User: The target is a helix-turn-helix transcriptional regulator from Rossellomorea.

Target sequence: MALKRELSSLDNQANFRKTLGKHLRYKREELNLSQEKFAWDAGLDDKNFGKIERGVKGPSIRTLYKLRHTHNLSIDQLLDDVKAELEQEGDD

Starting binder: LRALIRRLKAERERIDRELAAMPKDPGEEDDGVDDDDFEEYARELMASAPPGAEGRRRARRRIRRQRRILLLFERHYQLTVRIEALEAL

Here is the predicted structure of the unmutated complex.
């Protein structure tokens, strides 16, 4: 039973959620949309999406599916941006 | 085709109004729960309910409200997808 050391840390999971929420916020701000409009246009509860943006919880795959279709969110680019930021934080 | 699109958009607007008018017990805040969280949310809400029948009734009303909210957001999404598909024809 081997666990990837970098991915199993509780600190890494919380840091991942916060970084992911930040980049979702960047996408929303790029579209010049409020949290409420961004969520409601995608058929999402804006209270739940607010938690996701703050990193309190992670988005479900269903949530990402809806955001991809409604806001043309590239999941690959989102994850690449998150990875790049997490790697920079680990340098110092 | 345009008449169907208008009917679907009207249904989506009715959903928005129902969500805005959703009743809740005094002092309760919206919980911000999604489909993946719902079973655990319901279990935890019942487990933390004050002892007695009134506490359980309040918890059950809150669970039913949240389930309705989730169903409405899902219907809203399905309408949006269908409207977009029809508009692309």
């Amino acid at each position: 039973m081997a666990l990837k050391r970098e991915l199993s840390s509780l600190d890494n999971q919380a840091n991942f959620r916060k970084t992911l929420g930040k980049h979702l916020r960047y996408k929303r701000e790029e579209l010049n949309l409020s949290q409420e409009k961004f969520a409601w246009d995608a058929g999402l509860d804006d209270k739940n999406f607010g938690k996701i943006e703050r990193g309190v919880k992670g988005p479900s795959i269903r949530t990402l599916y809806k955001l991809r279709h409604t806001h043309n969110l590239s999941i690959d680019q989102l994850l690449d941006d998150v990875k790049a930021e997490l790697e920079q934080e680990g340098d110092d | 085709l345009r008449a169907l699109i208008r009917r679907l958009k009207a249904e989506r607007e009715r959903i928005d109004r129902e969500l805005a008018a959703m009743p809740k017990d005094p002092g309760e805040e919206d919980d911000g729960v999604d489909d993946d969280d719902f079973e655990e949310y319901a279990r935890e809400l019942m487990a933390s309910a004050p002892p007695g029948a009134e506490g359980r009734r309040r918890a059950r009303r809150r669970i039913r409200r949240q389930r309705r909210i989730l169903l409405l957001f899902e219907r809203h999404y399905q309408l949006t997808v269908r409207i977009e598909a029809l508009e692309a024809l």

Advisor: All structures and effects of replacements here are inferred from computational predictions, not measured.

User: What does E29T, in the binder's loop, do in the first trial?

Advisor: It is expected to enhance affinity. E29 has no consistent contact with the target, and T29 only grazes the target's K47, so the contacts do not explain the gain. The E29T design becomes the template, the best design so far, on which the next trial builds.

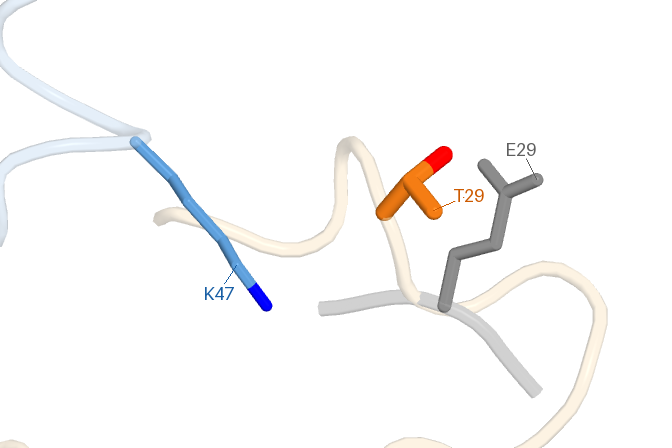
E29T near target K47, with the old side chain gray, the new one orange and the target's residue blue. These views use one predicted model apiece and draw its polar contacts as dashes; a bond that most other predictions lack is treated as absent in the text.

User: How about D34H, further along the loop?

Advisor: Affinity is expected to fall, so D34 stays. The aspartate forms a salt bridge with target K57, which the mostly neutral histidine only brushes. Binder D37 also loses its bridge to that lysine. Other loop contacts appear, but they seem not to make up for the lost charge pairing.

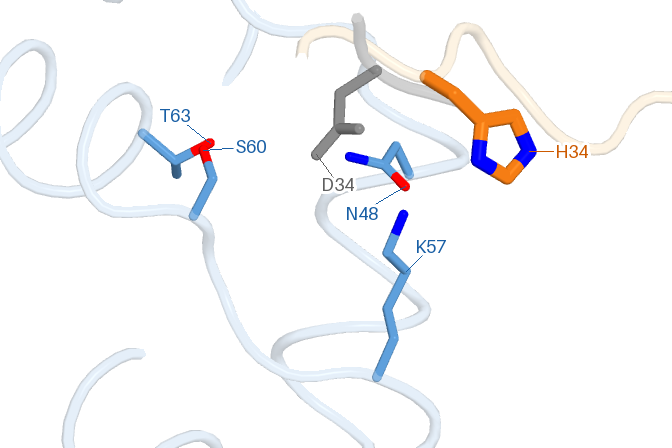
D34H with target N48, K57, S60 and T63.

User: And E28Q, in the same loop?

Advisor: Predicted affinity is about the same. E28 skims target K47, while Q28 has no lasting contact, suggesting that this charge contributes little. The template keeps E28.

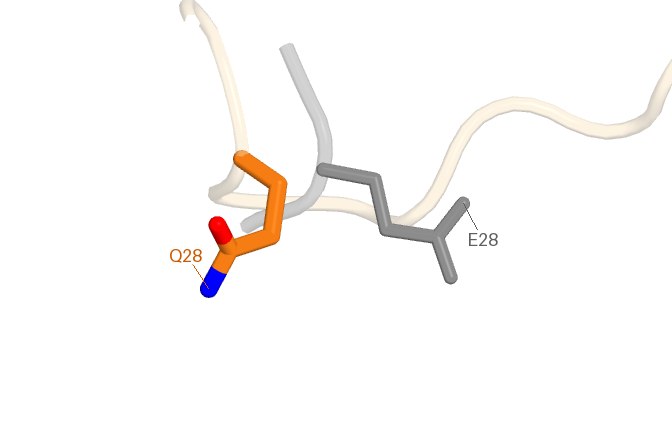
E28Q, with no target residue near enough to be drawn.

User: What happens with F73L, in the binder's third helix?

Advisor: This replacement is expected to enhance affinity, and it joins the template. Both side chains rest against target W40, G43, L44 and D45. The smaller leucine may let the binder settle differently: its D34 trades the bridge to target K57 for hydrogen bonds to target N48 and the D45 backbone, while its V81 and E84 lose contact with target H69.

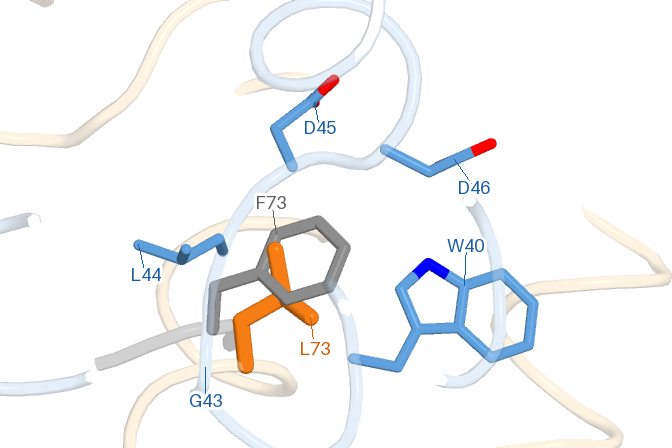
F73L with target W40, G43, L44, D45 and D46.

User: What about V81R, later in that helix?

Advisor: A large reduction in affinity is expected, so V81 remains. The valine lightly touches target T70, whereas arginine hydrogen-bonds to the backbone of target H69. Meanwhile, binder D34 loses its hold on target D45 and N48. Accommodating the long side chain may cost more at the loop than the new bond provides.

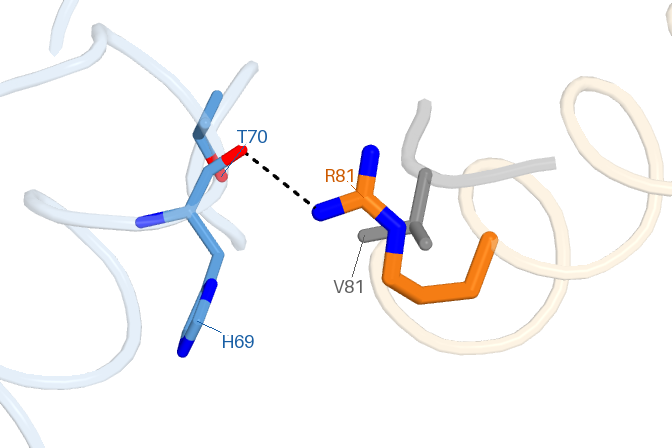
V81R beside target H69 and T70.

User: How do L19S in the first helix and V33N in the loop fare together?

Advisor: They are expected to reduce affinity sharply, and neither is kept. Binder position 19 still lies against target W40, and position 33 still just reaches target D45 and N48. Elsewhere, binder D30 loses its bonds to target K51 and R54. Serine plausibly covers the tryptophan ring less well than leucine, but this trial cannot separate the two replacements.

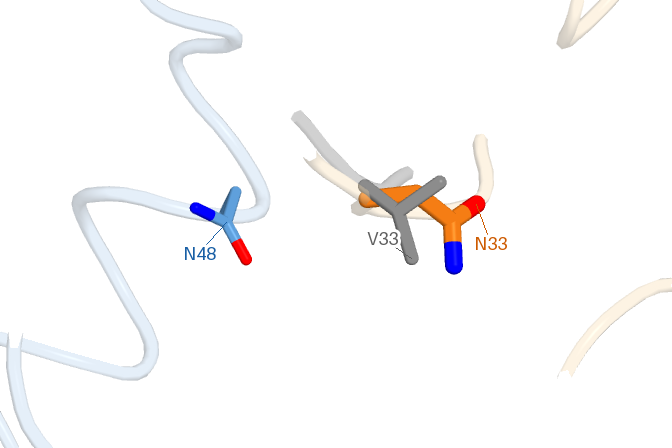
V33N beside target N48.

User: What of L73Y with H76E, both in the third helix?

Advisor: Expected affinity drops greatly, and the template is unchanged. L73 sits on the target's W40 and G43 to D45, while binder H76 leans on target W40 and D41 and hydrogen-bonds to the W40 backbone. The variant cannot be placed reliably, so its contacts are unknown. Tyrosine might crowd the site, or glutamate might repel target D41.

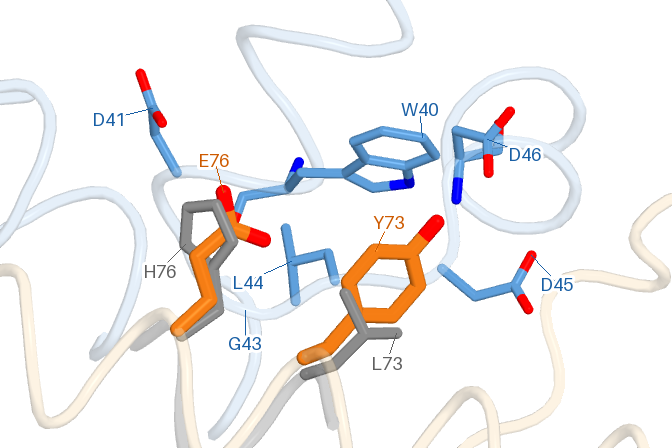
L73Y and H76E laid onto the template's pose, with target W40, D41 and G43 to D46.

User: And L73I on its own?

Advisor: It is expected to reduce affinity, so leucine stays. Isoleucine meets the same target residues, but binder D35 loses its salt bridge to target R62, and binder D36 its hydrogen bond to target S60. The two side chains are equal in size and both hydrophobic, so isoleucine's branching nearer the backbone may fit less well.

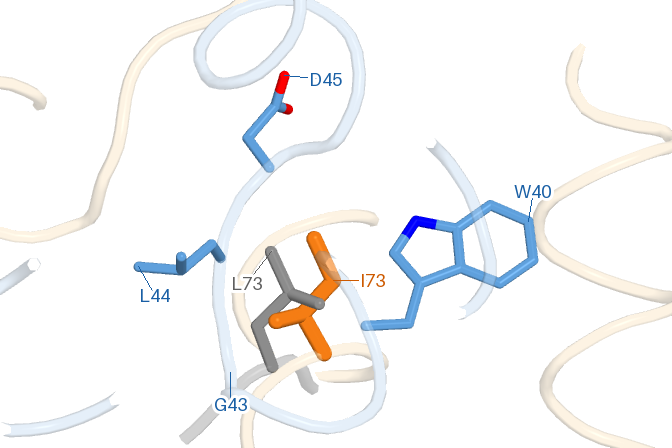
L73I against target W40, G43, L44 and D45.

User: What comes of G32Q in the loop plus Y77Q in the third helix?

Advisor: The pair is expected to reduce affinity severely and is not carried forward. In the template, the G32 backbone hydrogen-bonds to target K51, and Y77 nestles against target A42, K66 and T70. No trustworthy arrangement emerges for the variant. Losing glycine's flexibility, tyrosine's broad ring or both could be responsible.

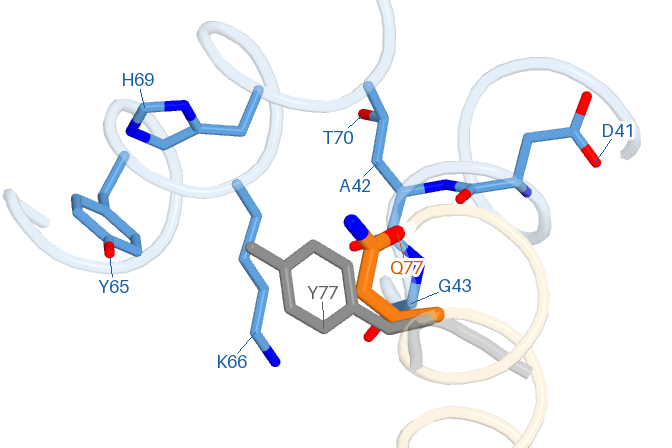
Y77Q laid onto the template's pose, with target residues including A42, Y65, K66 and T70.

User: What does D37H do in the second helix?

Advisor: Much lower affinity is expected, so D37 is retained. Its salt bridge to target K57 disappears, and histidine finds no stable partner. Binder D16 also leaves target W40, and binder D34 loses its bond to the target's D45 backbone. The charge pair may help hold the wider interface in position.

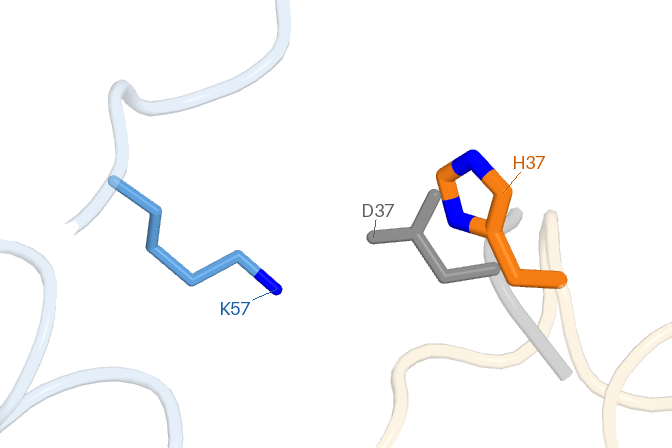
D37H near target K57.

User: How does the loop respond to D30E?

Advisor: No clear change in affinity is expected, and the template keeps D30. Aspartate makes a backbone hydrogen bond to target K51 and a salt bridge to target R54. The longer glutamate instead lies against target K47 and pairs with its charge, apparently an even exchange.

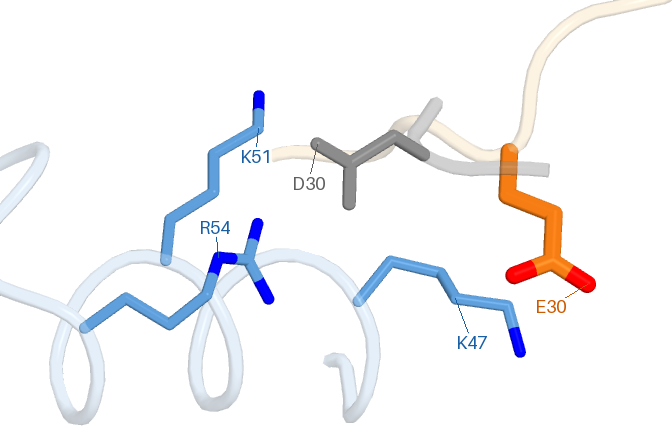
D30E with target K47, K51 and R54.

User: What about L73R in the third helix?

Advisor: It is expected to reduce affinity greatly, and L73 stays. Arginine keeps leucine's neighbours and adds a salt bridge to target D45, yet binder D16 and D30 lose contacts with target W40 and K51, respectively. The bridge probably fails to repay the cost of fitting a long, charged group into a spot suited to a compact, nonpolar one.

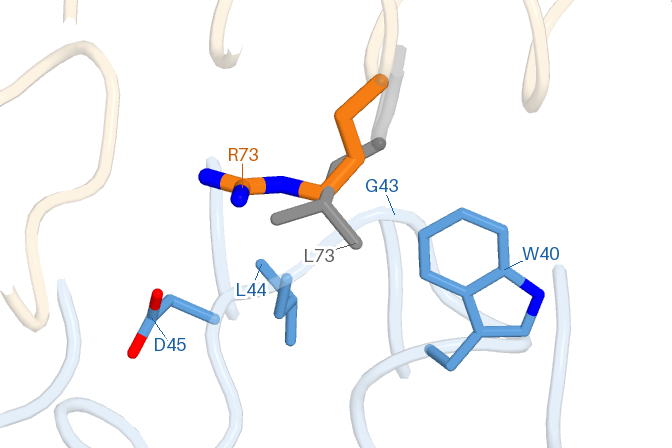
L73R against target W40, G43, L44 and D45.

User: And D36E in the second helix with I69K in the third?

Advisor: Together they are expected to enhance affinity, and both enter the template. E36 preserves the hydrogen bond that D36 makes to target S60. Where I69 scarcely reaches target D45, K69 lies against it and forms salt bridges with both D45 and D46. Binder D30 shifts from target K51 and R54 to K47. The new charge pairing is a plausible cause of the gain, though neither replacement is tested alone.

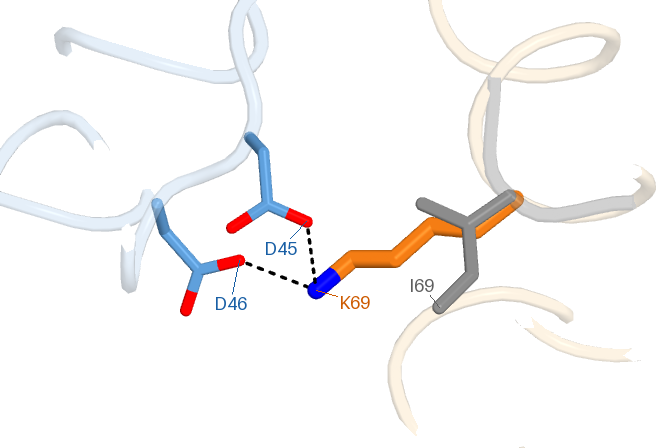
I69K beside target D45 and D46.

User: How does L73R fare on this template?

Advisor: Again, a steep loss of affinity is expected, and leucine is kept. L73 covers target W40 and G43 to D45, but this time the arginine variant has no dependable placement to compare. With binder K69 already paired to target D45, another positive charge a helical turn away may have little to offer.

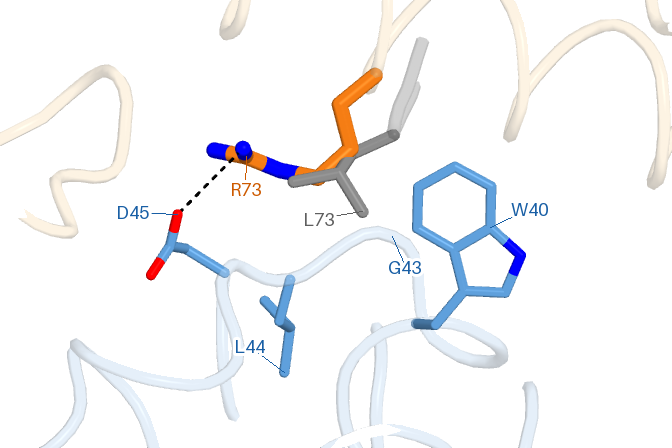
L73R with target W40, G43, L44 and D45.

User: What about K69R and L73H, in that same helix?

Advisor: This combination is expected to reduce affinity substantially, so neither is adopted. R69 keeps the salt bridges to target D45 and D46 but loses lysine's close fit against D45. H73 retains leucine's contacts and hydrogen-bonds to the target's L44 backbone. However, binder D34 and E36 lose hydrogen bonds to target D45, N48 and S60. A polar ring at 73 may unsettle the fit, although R69 could share the blame.

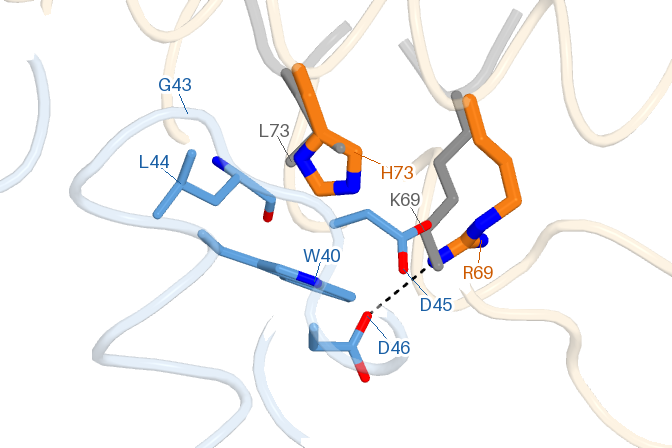
L73H and K69R with target W40, G43, L44, D45 and D46.

User: And L73R with its neighbour E74K?

Advisor: Predicted affinity falls far below the template's, which stands unchanged. Beside L73's patch around target W40, binder E74 forms salt bridges with target R62 and K66. The variant's position is too uncertain to assign contacts. Lysine would presumably repel those basic residues, but L73R alone is already very damaging, so the share due to E74K is unknown.

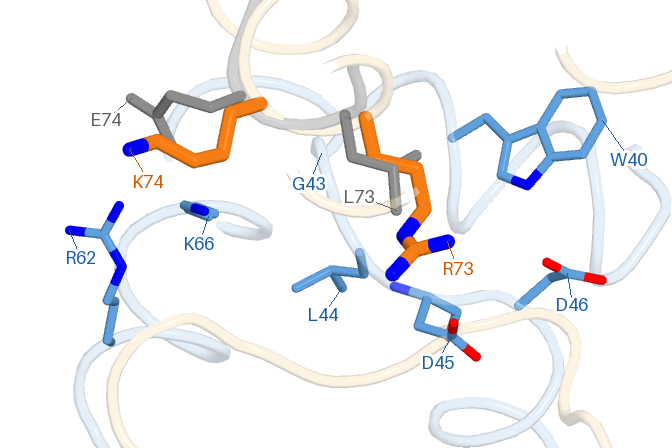
L73R and E74K laid onto the template's pose, with target residues including W40, D45, R62 and K66.

User: Which design is best overall?

Advisor: The template carrying E29T, D36E, I69K and F73L, which together are expected to enhance affinity greatly over the start.

Final binder: LRALIRRLKAERERIDRELAAMPKDPGETDDGVDDEDFEEYARELMASAPPGAEGRRRARRRIRRQRRKLLLLERHYQLTVRIEALEAL

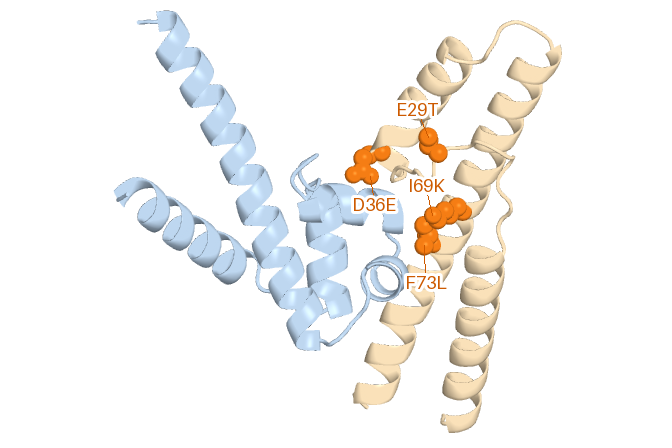
The final complex, with the target pale blue, the binder pale orange and side chains that differ from the start as orange spheres.

User: What does this target want from a binder?

Advisor: The predictions favor nonpolar contact around target W40, flanked by matching charges. At binder position 73, leucine does better than phenylalanine, isoleucine or arginine. Binder L19 and H76 also cover W40, and binder Y77 lies against target A42, K66 and T70, though these three are changed only in paired replacements.

On the binder, the favored charges are lysine at 69, facing target D45 and D46 and introduced alongside E36, and acids at 34 and 37. D34 hydrogen-bonds to target N48 and the D45 backbone, while D37 pairs with target K57. Binder D31, D35 and E74 meet the target's basic K51, R62 and K66. Binder positions 28 and 30 tolerate the conservative replacements tried, and threonine is preferred at 29 for no evident reason.

The predictions disfavor histidine at binder positions 34 and 37 and arginine at 73 and 81. With those arginines, a new bond comes with lost contacts elsewhere, so a replacement is best judged across the whole interface.